# Tuning a nanobody against a DUF1292 domain-containing protein

The target is a DUF1292 domain-containing protein, and the chain used here is small and very acidic. The site lies mostly on beta strands, where hydrophobic and neutral polar side chains sit among aspartates and glutamates, and extends into neighbouring loops.

Target sequence: MATVMNITEINIITVDKSDDVWLIEGEITFEEELLTTFQANYNSITGEFEELDIETDPKDYDEDDLKEMILKAVENYE

The binder is a 125-residue nanobody (VHH), which starts as: QVQLQESGGGLVQAGGSLRLSCTTSGFLFKGSYISWFRQAPGEEREFVGAIRVSDDTTDYADSVEGRFTISRDNAKNTFYLQMNSLKTEDTAVYYCARAWARSGRRVRLSDVRVWGQGTQVTVSS

Co-folded model of the target and the binder:
């Protein structure tokens, strides 16, 4: 039985909100200390990610959970 | 450490051709652009063209469209600017740039994350 990999931390490096589509760059830590970087284009009008690209993508995680965690981290990034 | 390295600049007669290379290092996210800018003495850096890494979509400044072509090597971290029908006004230092920009918009100077060191192109009459 395949297990869903837990996402343990999101660290935001930059956020560019100068347009309705936000450019978000950061790091994701998955369980077992797999650390990787990501870039995302988030449409702040539609509430949808237009792109979410992960350098070392393990693929076996809840993508909706990841998106929610990224947005929460952006909120706290200030 | 050098993340972008241009080469291929030089002296060429008007009407001639020249191909510039830009070798990049590091991971290229799908939303990345490789872009060429140029700067003549006393001027600001000017957009020349860009290629989107994910789909090879290209954009060119009006002044070079039809004469310049951006391409890349299938298996390499190398991008090319093929410059044909060169004019004296094309004389400048050409910079390769790594940018991150929203899809469907021209790469702006403010979108550039990394600049190369530049390579001189001189077009003589």
């Amino acid at each position: 039985m395949a297990t869903v990999m837990n996402i343990t931390e999101i660290n935001i490096i930059t956020v560019d909100k100068s347009d309705d589509v936000w450019l978000i760059e950061g790091e994701i830590t998955f369980e077992e200390e797999l650390l990787t970087t990501f870039q995302a284009n988030y449409n702040s009008i539609t509430g949808e990610f237009e792109e979410l690209d992960i350098e070392t993508d393990p693929k076996d995680y809840d993508e909706d959970d990841l998106k929610e965690m990224i947005l929460k981290a952006v909120e706290n990034y200030e | 450490q050098v993340q972008l390295q241009e080469s291929g600049g030089g002296l060429v007669q008007a009407g001639g051709s020249l191909r510039l290379s830009c070798t990049t290092s590091g991971f290229l996210f799908k939303g990345s652009y490789i872009s060429w800018f140029r700067q003549a003495p006393g001027e600001e850096r000017e957009f020349v063209g860009a290629i989107r890494v994910s789909d090879d979509t290209t954009d060119y400044a009006d002044s070079v469209e039809g004469r310049f072509t951006i391409s890349r090597d299938n298996a390499k971290n190398t991008f090319y600017l093929q410059m044909n029908s060169l004019k004296t006004e094309d004389t400048a230092v050409y910079y390769c740039a790594r940018a991150w920009a929203r899809s469907g918009r021209r790469v702006r100077l403010s979108d550039v994350r990394v600049w190369g060191q530049g390579t001189q192109v001189t077009v003589s009459s």

All structures and binding effects described here come from computation, and none has been measured. Numbering runs sequentially along each chain and follows no antibody scheme. Every substitution is in the binder, and each design is built on and compared with the baseline, meaning the best design so far.

## 1. R105Y/R113K

Of the starting baseline and the R105Y/R113K variant, the better predicted binder is the baseline. There, binder Arg105 and Arg113, both in CDR3, form salt bridges with target Asp19 and Glu25, respectively. The variant has no reliable pose. Tyrosine removes a positive charge while lysine keeps one, which makes position 105 a suspect, but the two effects cannot be separated.

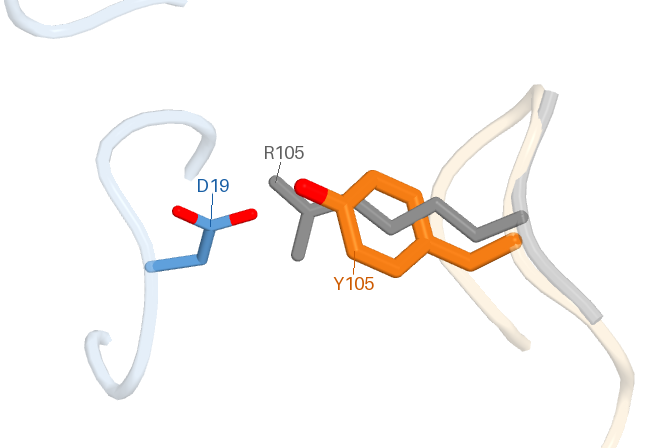
R105Y beside target Asp19, with the old side chain in gray, the new one in orange and the target in blue. The close-ups each come from a single predicted structure, whose polar contacts are dashed; the text follows the consensus of the predictions, so the two can differ.

## 2. F29K

F29K, compared with the baseline, produces far looser predicted binding. Binder Phe29 in CDR1 lies across target Thr37, Phe38, Gln39, Asp53 and Glu55, whereas the lysine variant cannot be placed with confidence. A positive charge might seem suited to those acids, but a thin, flexible chain probably cannot replace the broad face of the ring.

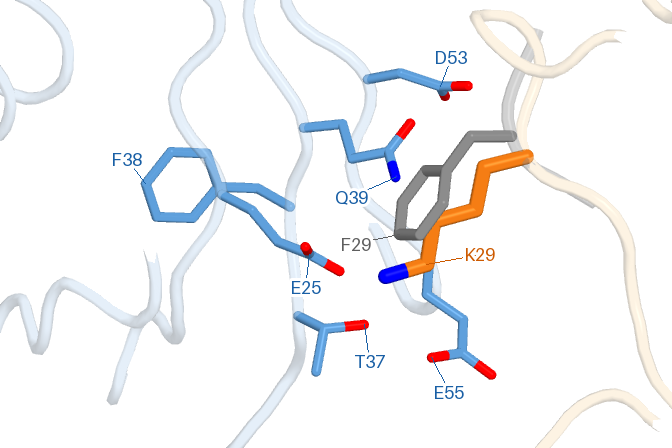
F29K, overlaid on the earlier pose, with target Glu25, Thr37, Phe38, Gln39, Asp53 and Glu55.

## 3. K30E/W100F

Introduced into the baseline, K30E/W100F produces a predicted gain in binding. In CDR3, Phe100 keeps tryptophan's packing against target Leu23, Glu25 and Gln39, but gives up the Ile24 contact and the hydrogen bond to Asn41. In CDR1, Glu30 only grazes target Asp53, which Lys30 holds through packing and a backbone hydrogen bond.

Meanwhile, binder Phe29 reaches target Ile54, and binder Arg98 hydrogen bonds to target Gln39. The smaller ring may let its neighbours settle closer, though neither substitution can take the credit alone. Both are carried forward.

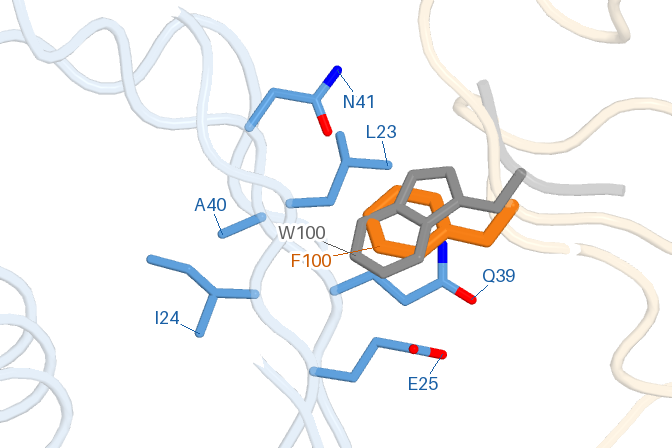
W100F among target Leu23, Ile24, Glu25, Gln39, Ala40 and Asn41.

## 4. G31R/L109E

If the binder is given G31R/L109E, it is expected to bind far worse. Gly31 in CDR1 makes a backbone hydrogen bond to target Asp53, while Leu109 in CDR3 has no lasting contact. The variant's placement is too uncertain to read. Arginine may crowd the interface, or glutamate may disturb CDR3 and add repulsion from the acidic target.

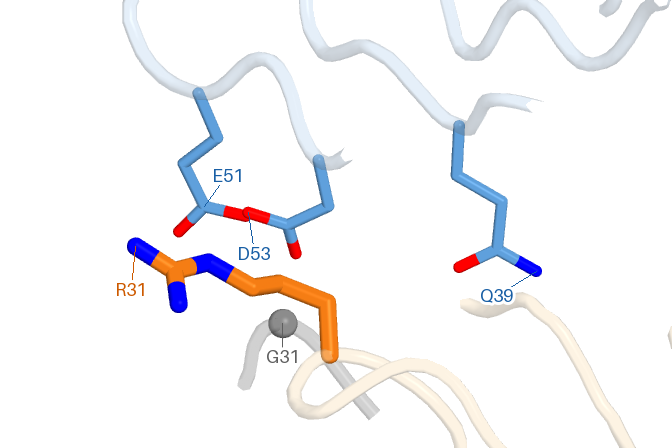
G31R with target Gln39, Glu51 and Asp53.

## 5. F29H/G31Y

Owing to F29H/G31Y, the modelled complex weakens greatly. Binder Phe29's packing and Gly31's backbone bond to target Asp53 are both at stake, and no dependable pose shows what replaces them. Histidine is smaller and more polar than phenylalanine, and tyrosine is much bulkier than glycine, so either could unseat CDR1.

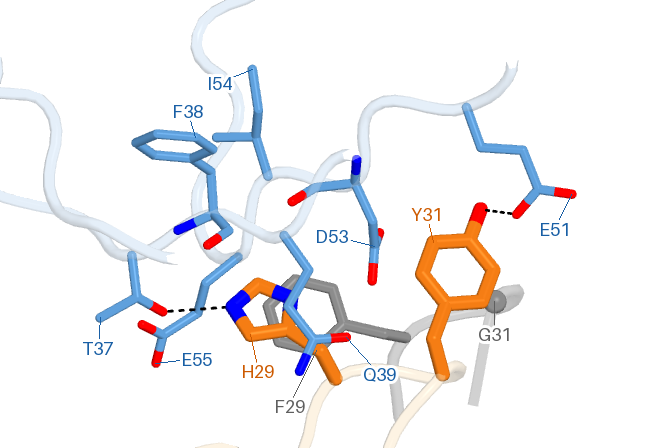
F29H/G31Y with target Thr37, Phe38, Gln39, Glu51, Asp53, Ile54 and Glu55.

## 6. A101S

Were the binder to take on A101S, the predicted result would be essentially no change in binding. Ala101 in CDR3 brushes target Leu23, and serine brushes both Leu23 and Asn41. Next door, binder Arg102 trades its salt bridge with target Asp16 for one with Asp19. This peripheral position seems to accept either small side chain, and the baseline keeps alanine.

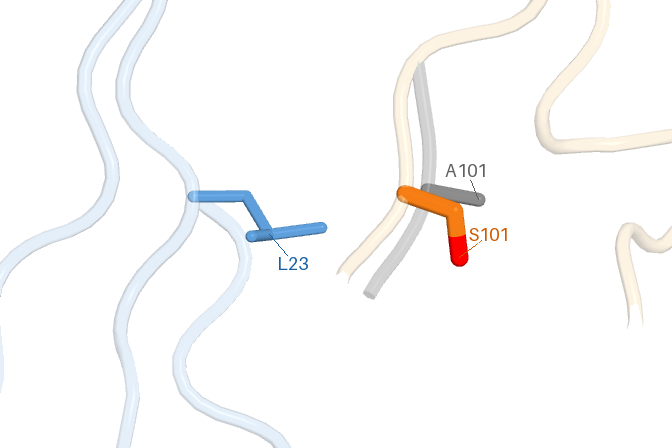
A101S next to target Leu23.

## 7. G31F/A101V

Between the baseline and the G31F/A101V variant, the prediction favors the baseline. Binder Phe31 rests on target Glu51, and its backbone hydrogen bond moves from target Asp53 to Gln39. Binder Val101 gains a backbone bond to target Asn41.

New salt bridges appear elsewhere, but the one from binder Arg52 to target Glu51 goes. Putting a nonpolar ring against that carboxylate may cost more than the new contacts return, although valine could also contribute.

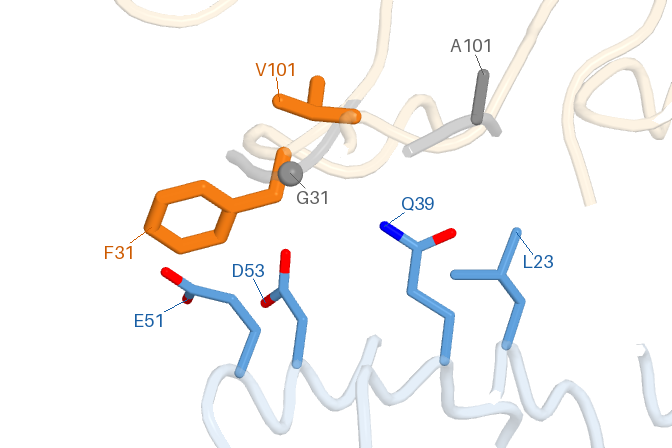
G31F/A101V with target Leu23, Gln39, Glu51 and Asp53.

## 8. R113L

R113L, set against the baseline, produces roughly equivalent computed binding. Binder Arg113's salt bridge with target Glu25 gives way to leucine packing against target Thr14. Binder Arg98 now pairs with Glu25, which may explain the tolerance: a salt bridge can be dispensable when another residue takes it over. The baseline keeps arginine.

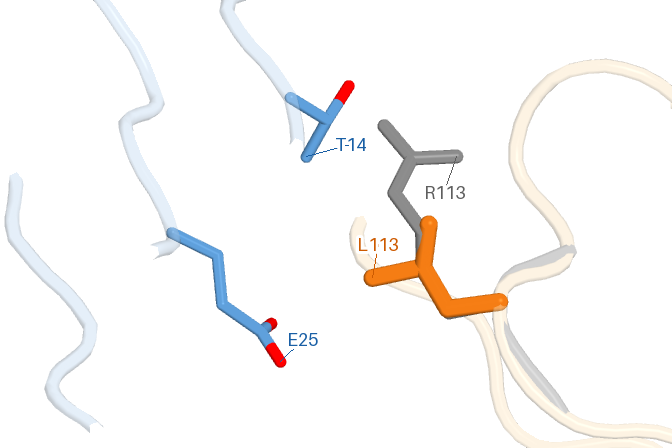
R113L with target Thr14 and Glu25, the old binder overlaid on the new pose.

## 9. R108Y/R113K

Made in the baseline, R108Y/R113K produces a predicted loss in binding. Binder Lys113 keeps the salt bridge to target Glu25 without arginine's packing, and binder Arg98 loses its hydrogen bond to target Gln39. Position 108 in CDR3 has no steady contact before or after. The contacts explain little here, though reduced positive charge could matter against so acidic a target.

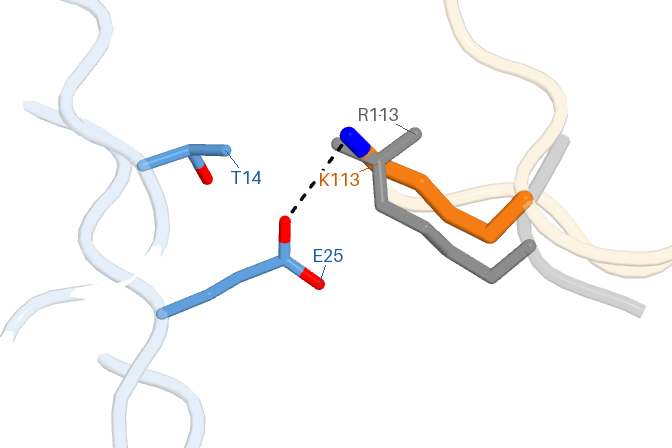
R113K with target Thr14 and Glu25.

## 10. F27D/R105Q

Given F27D/R105Q, the binder is predicted to bind much worse. In the baseline, Phe27 in CDR1 lies against target Ile54 and Glu55, and binder Arg105 pairs with target Asp19. No trustworthy pose emerges for the variant. Both substitutions make the binder more negative near target acids, so poorer electrostatics may compound the loss of the ring.

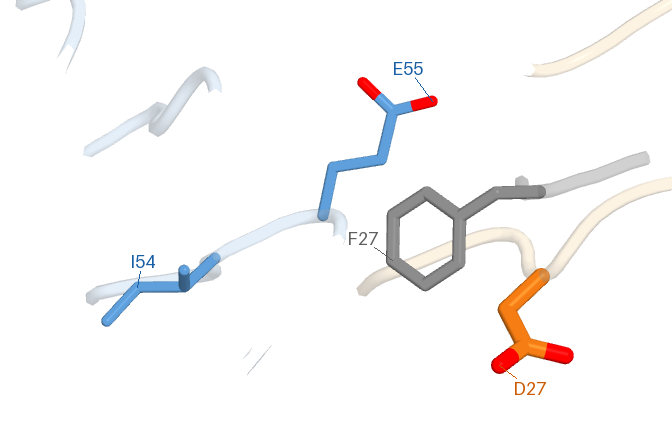
F27D beside target Ile54 and Glu55.

## 11. F100L/R102G

With F100L/R102G, the computed complex weakens sharply. In the baseline, binder Phe100 covers target Leu23, Glu25 and Gln39. Binder Arg102 pairs with target Asp16, hydrogen bonds to the backbones of Asp16 and Val21, and lies against Asp19 and Leu23. The variant's pose is unresolved, but glycine has no side chain for that work, and leucine may fit less well than a flat ring.

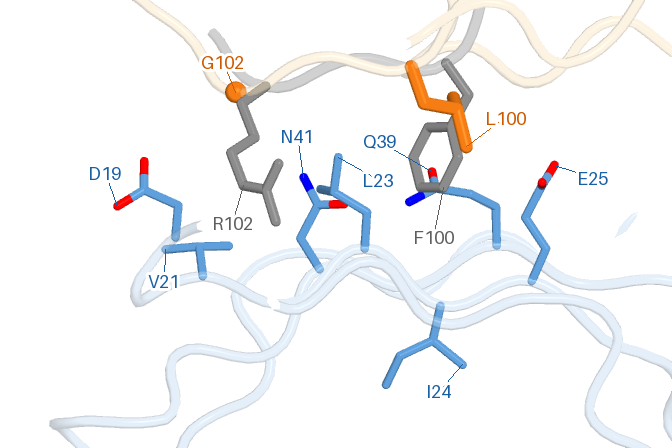
F100L/R102G with target Asp19, Val21, Leu23, Ile24, Glu25, Gln39 and Asn41.

## 12. F100N

Were the binder to adopt F100N, the expected result would be a loss of binding. Asn100 still touches target Leu23 and Gln39, and replaces packing on Glu25 with a hydrogen bond. Binder Arg98 takes over the Glu25 salt bridge from Arg113, and binder Asp111 comes close to the like-charged target Asp16. A small amide is probably a poor substitute for the ring's nonpolar surface.

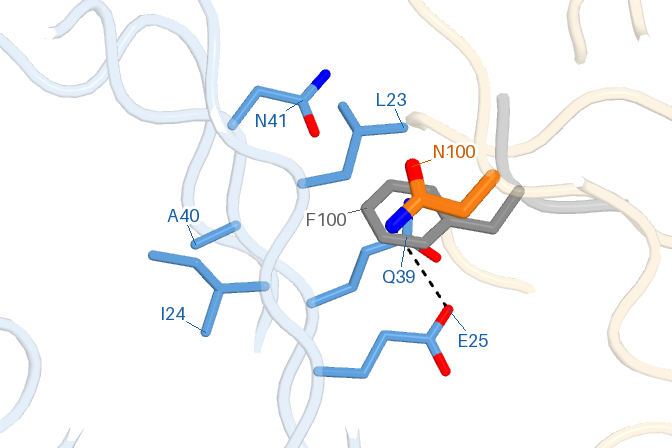
F100N among target Leu23, Ile24, Glu25, Gln39, Ala40 and Asn41.

## 13. F100I/R102Y

Of the baseline and the F100I/R102Y variant, the better predicted binder is the baseline, by a wide margin. The variant yields no credible pose. Tyrosine cannot reproduce binder Arg102's salt bridge with target Asp16, and branched isoleucine may cover target Leu23 poorly. As in design 11, the loss cannot be assigned to either position alone.

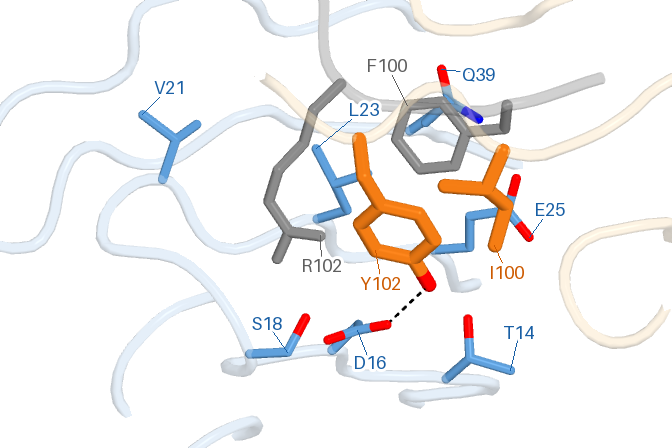
F100I/R102Y with target Thr14, Asp16, Ser18, Val21, Leu23, Glu25 and Gln39.

## 14. F27H

F27H, compared with the baseline, produces looser modelled binding. Binder His27 gains a hydrogen bond to target Asp53 and stays against Glu55, but neither it nor binder Phe29 now contacts target Ile54. Binder Arg52 and Arg98 also lose their links to target Glu51 and Gln39. The new polar contacts apparently fail to repay these losses.

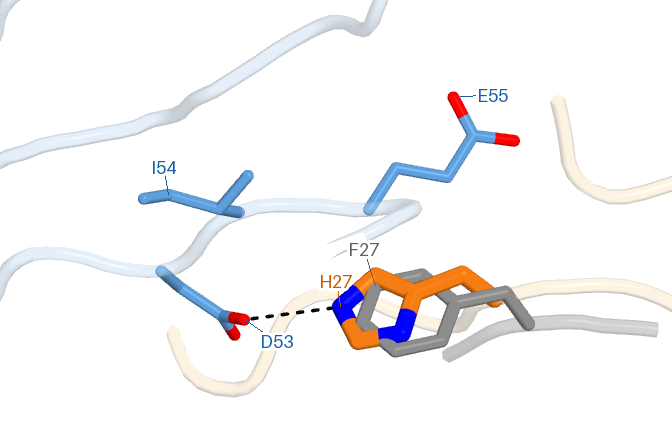
F27H beside target Asp53, Ile54 and Glu55.

## 15. F27Y/G31N

Introduced into the baseline, F27Y/G31N produces a gain in predicted binding. Binder Tyr27 keeps the packing on target Ile54 and Glu55 and adds packing and a hydrogen bond to Asp53. Binder Asn31 trades glycine's bond to Asp53 for hydrogen bonds to target Asn41 and the Gln39 backbone, and rests against Gln39 and Glu51.

Binder Glu30 and Ser32 also gain hydrogen bonds, although Arg52 loses its salt bridge. CDR1 seems to benefit from adding polar contacts while preserving its aromatic packing. The credit belongs to the pair, and both join the baseline.

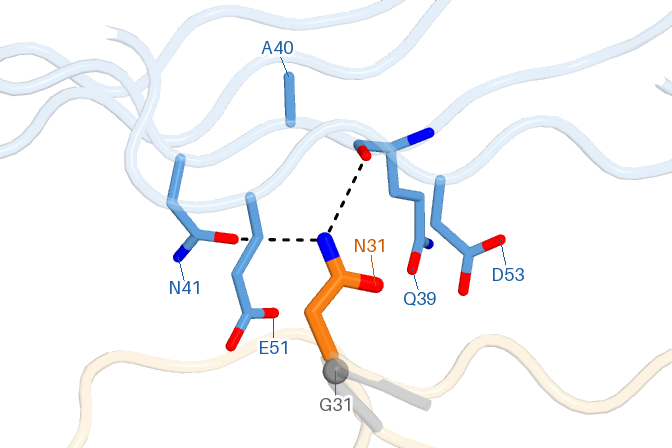
G31N with target Gln39, Ala40, Asn41, Glu51 and Asp53.

## 16. S103R

If the binder is given S103R, it is expected to bind better. Ser103 in CDR3 makes no consistent contact, whereas arginine forms a salt bridge with target Glu51. Binder Arg52 pairs with that acid again, binder Arg105 pairs with target Asp19, and binder Asn31 adds a hydrogen bond to target Gln39. The long, positive side chain appears to reach an available acid without sacrificing a contact. S103R is carried forward.

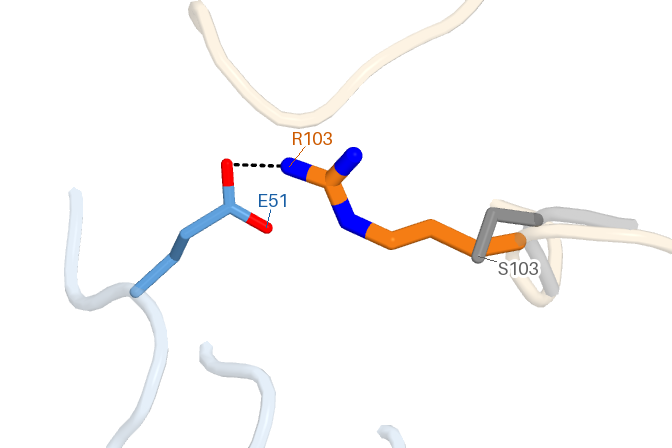
S103R beside target Glu51.

## 17. F29W

Owing to F29W, the predicted complex weakens. Binder Trp29 retains contact with target Thr37, Gln39 and Asp53, but loses phenylalanine's contacts with Phe38, Ile54 and Glu55. The larger ring thus reaches less of the patch. Together with F29K, this suggests that phenylalanine's particular shape matters as well as its aromatic character.

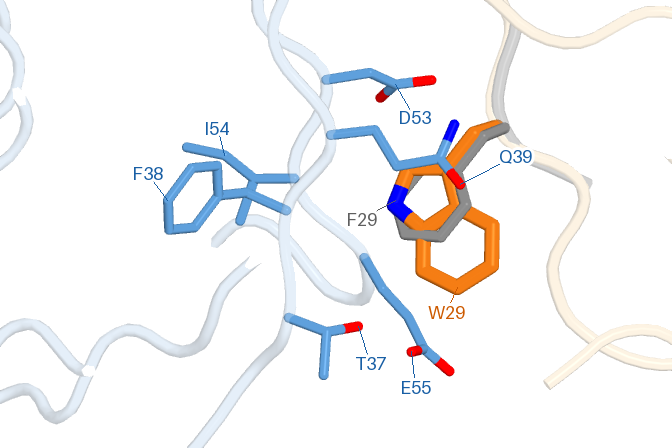
F29W with target Thr37, Phe38, Gln39, Asp53, Ile54 and Glu55.

## 18. N31Q/F100N

Were the binder to take on N31Q/F100N, the computed result would be a large loss of binding. Binder Gln31, a methylene longer than asparagine, keeps the bond to the target's Gln39 backbone but loses those to the Gln39 and Asn41 side chains. Binder Asn100 hydrogen bonds to target Glu25 and packs only against Leu23, while binder Asp111 again approaches target Asp16. F100N is unfavorable alone in design 12, and a misplaced amide at position 31 plausibly adds to the damage.

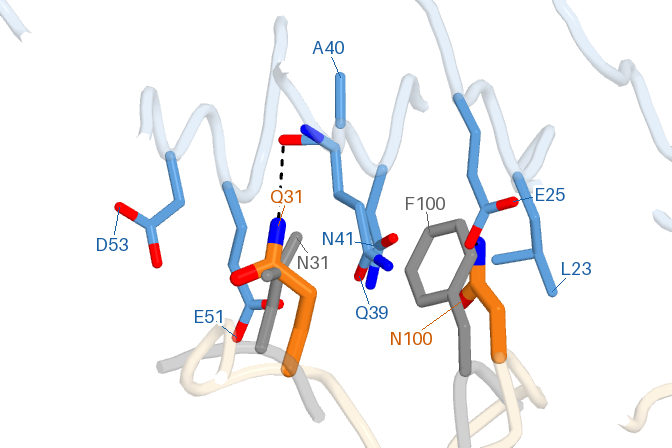
N31Q/F100N with target Leu23, Glu25, Gln39, Ala40, Asn41, Glu51 and Asp53.

## 19. S54K/F100G

Between the baseline and the S54K/F100G variant, the better modelled binder is the baseline. Binder Ser54 in CDR2 only skims target Glu51, and lysine makes a salt bridge there. Binder Gly100, however, hardly reaches target Leu23, Glu25 and Gln39, and CDR1 loses some packing. The added charge pair probably cannot make up for the missing ring.

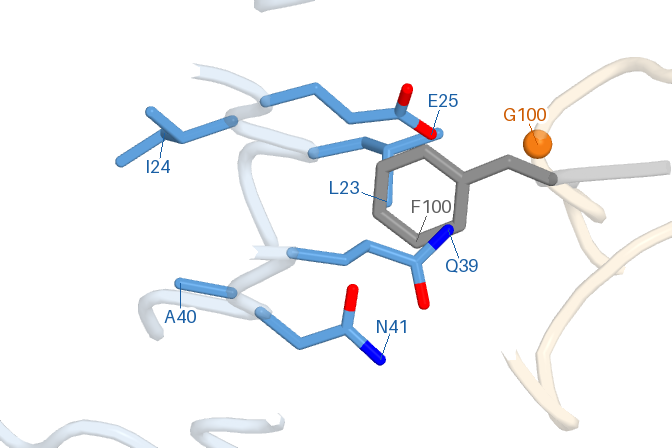
F100G among target Leu23, Ile24, Glu25, Gln39, Ala40 and Asn41.

## What this target wants from a binder

The best design overall is design 16, carrying F27Y/K30E/G31N/W100F/S103R. It is predicted to bind far better than the start, with moderate confidence in the modelled interface.

Final sequence: QVQLQESGGGLVQAGGSLRLSCTTSGYLFENSYISWFRQAPGEEREFVGAIRVSDDTTDYADSVEGRFTISRDNAKNTFYLQMNSLKTEDTAVYYCARAFARRGRRVRLSDVRVWGQGTQVTVSS

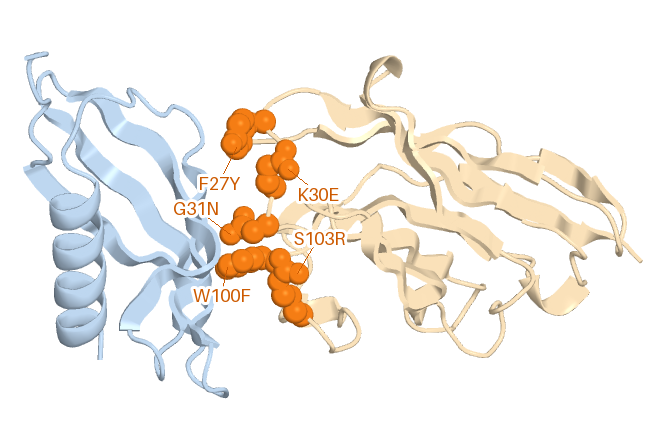
The final complex, with the target in pale blue, the binder in pale orange and the side chains that differ from the start as orange spheres.

The predictions favor an interface built on well-fitted aromatic rings. Binder Phe29 spans the target's Thr37 to Gln39 and Asp53 to Glu55 stretches, and binder Phe100 covers target Leu23, Glu25 and Gln39. Single substitutions support both choices. They also favor the pairing of binder Tyr27, which packs on target Ile54 while bonding to Asp53, with Asn31, whose short amide meets target Gln39 and Asn41.

Around this core, the favored design offers arginines to the target's acids: Arg102 to Asp16, Arg52 and Arg103 to Glu51, Arg105 to Asp19, and Arg113 to Glu25. Only the benefit of Arg103 is isolated. Binder position 113 tolerates leucine, just as position 101 tolerates serine.

The predictions disfavor lysine or tryptophan at binder position 29, histidine at 27 and asparagine at 100. Paired substitutions also caution against other nonaromatic residues at 100, side chains larger than asparagine at 31, and removing Arg102 or Arg105. Even on this acidic surface, new charges and hydrogen bonds seem to help most when the aromatic packing stays in place.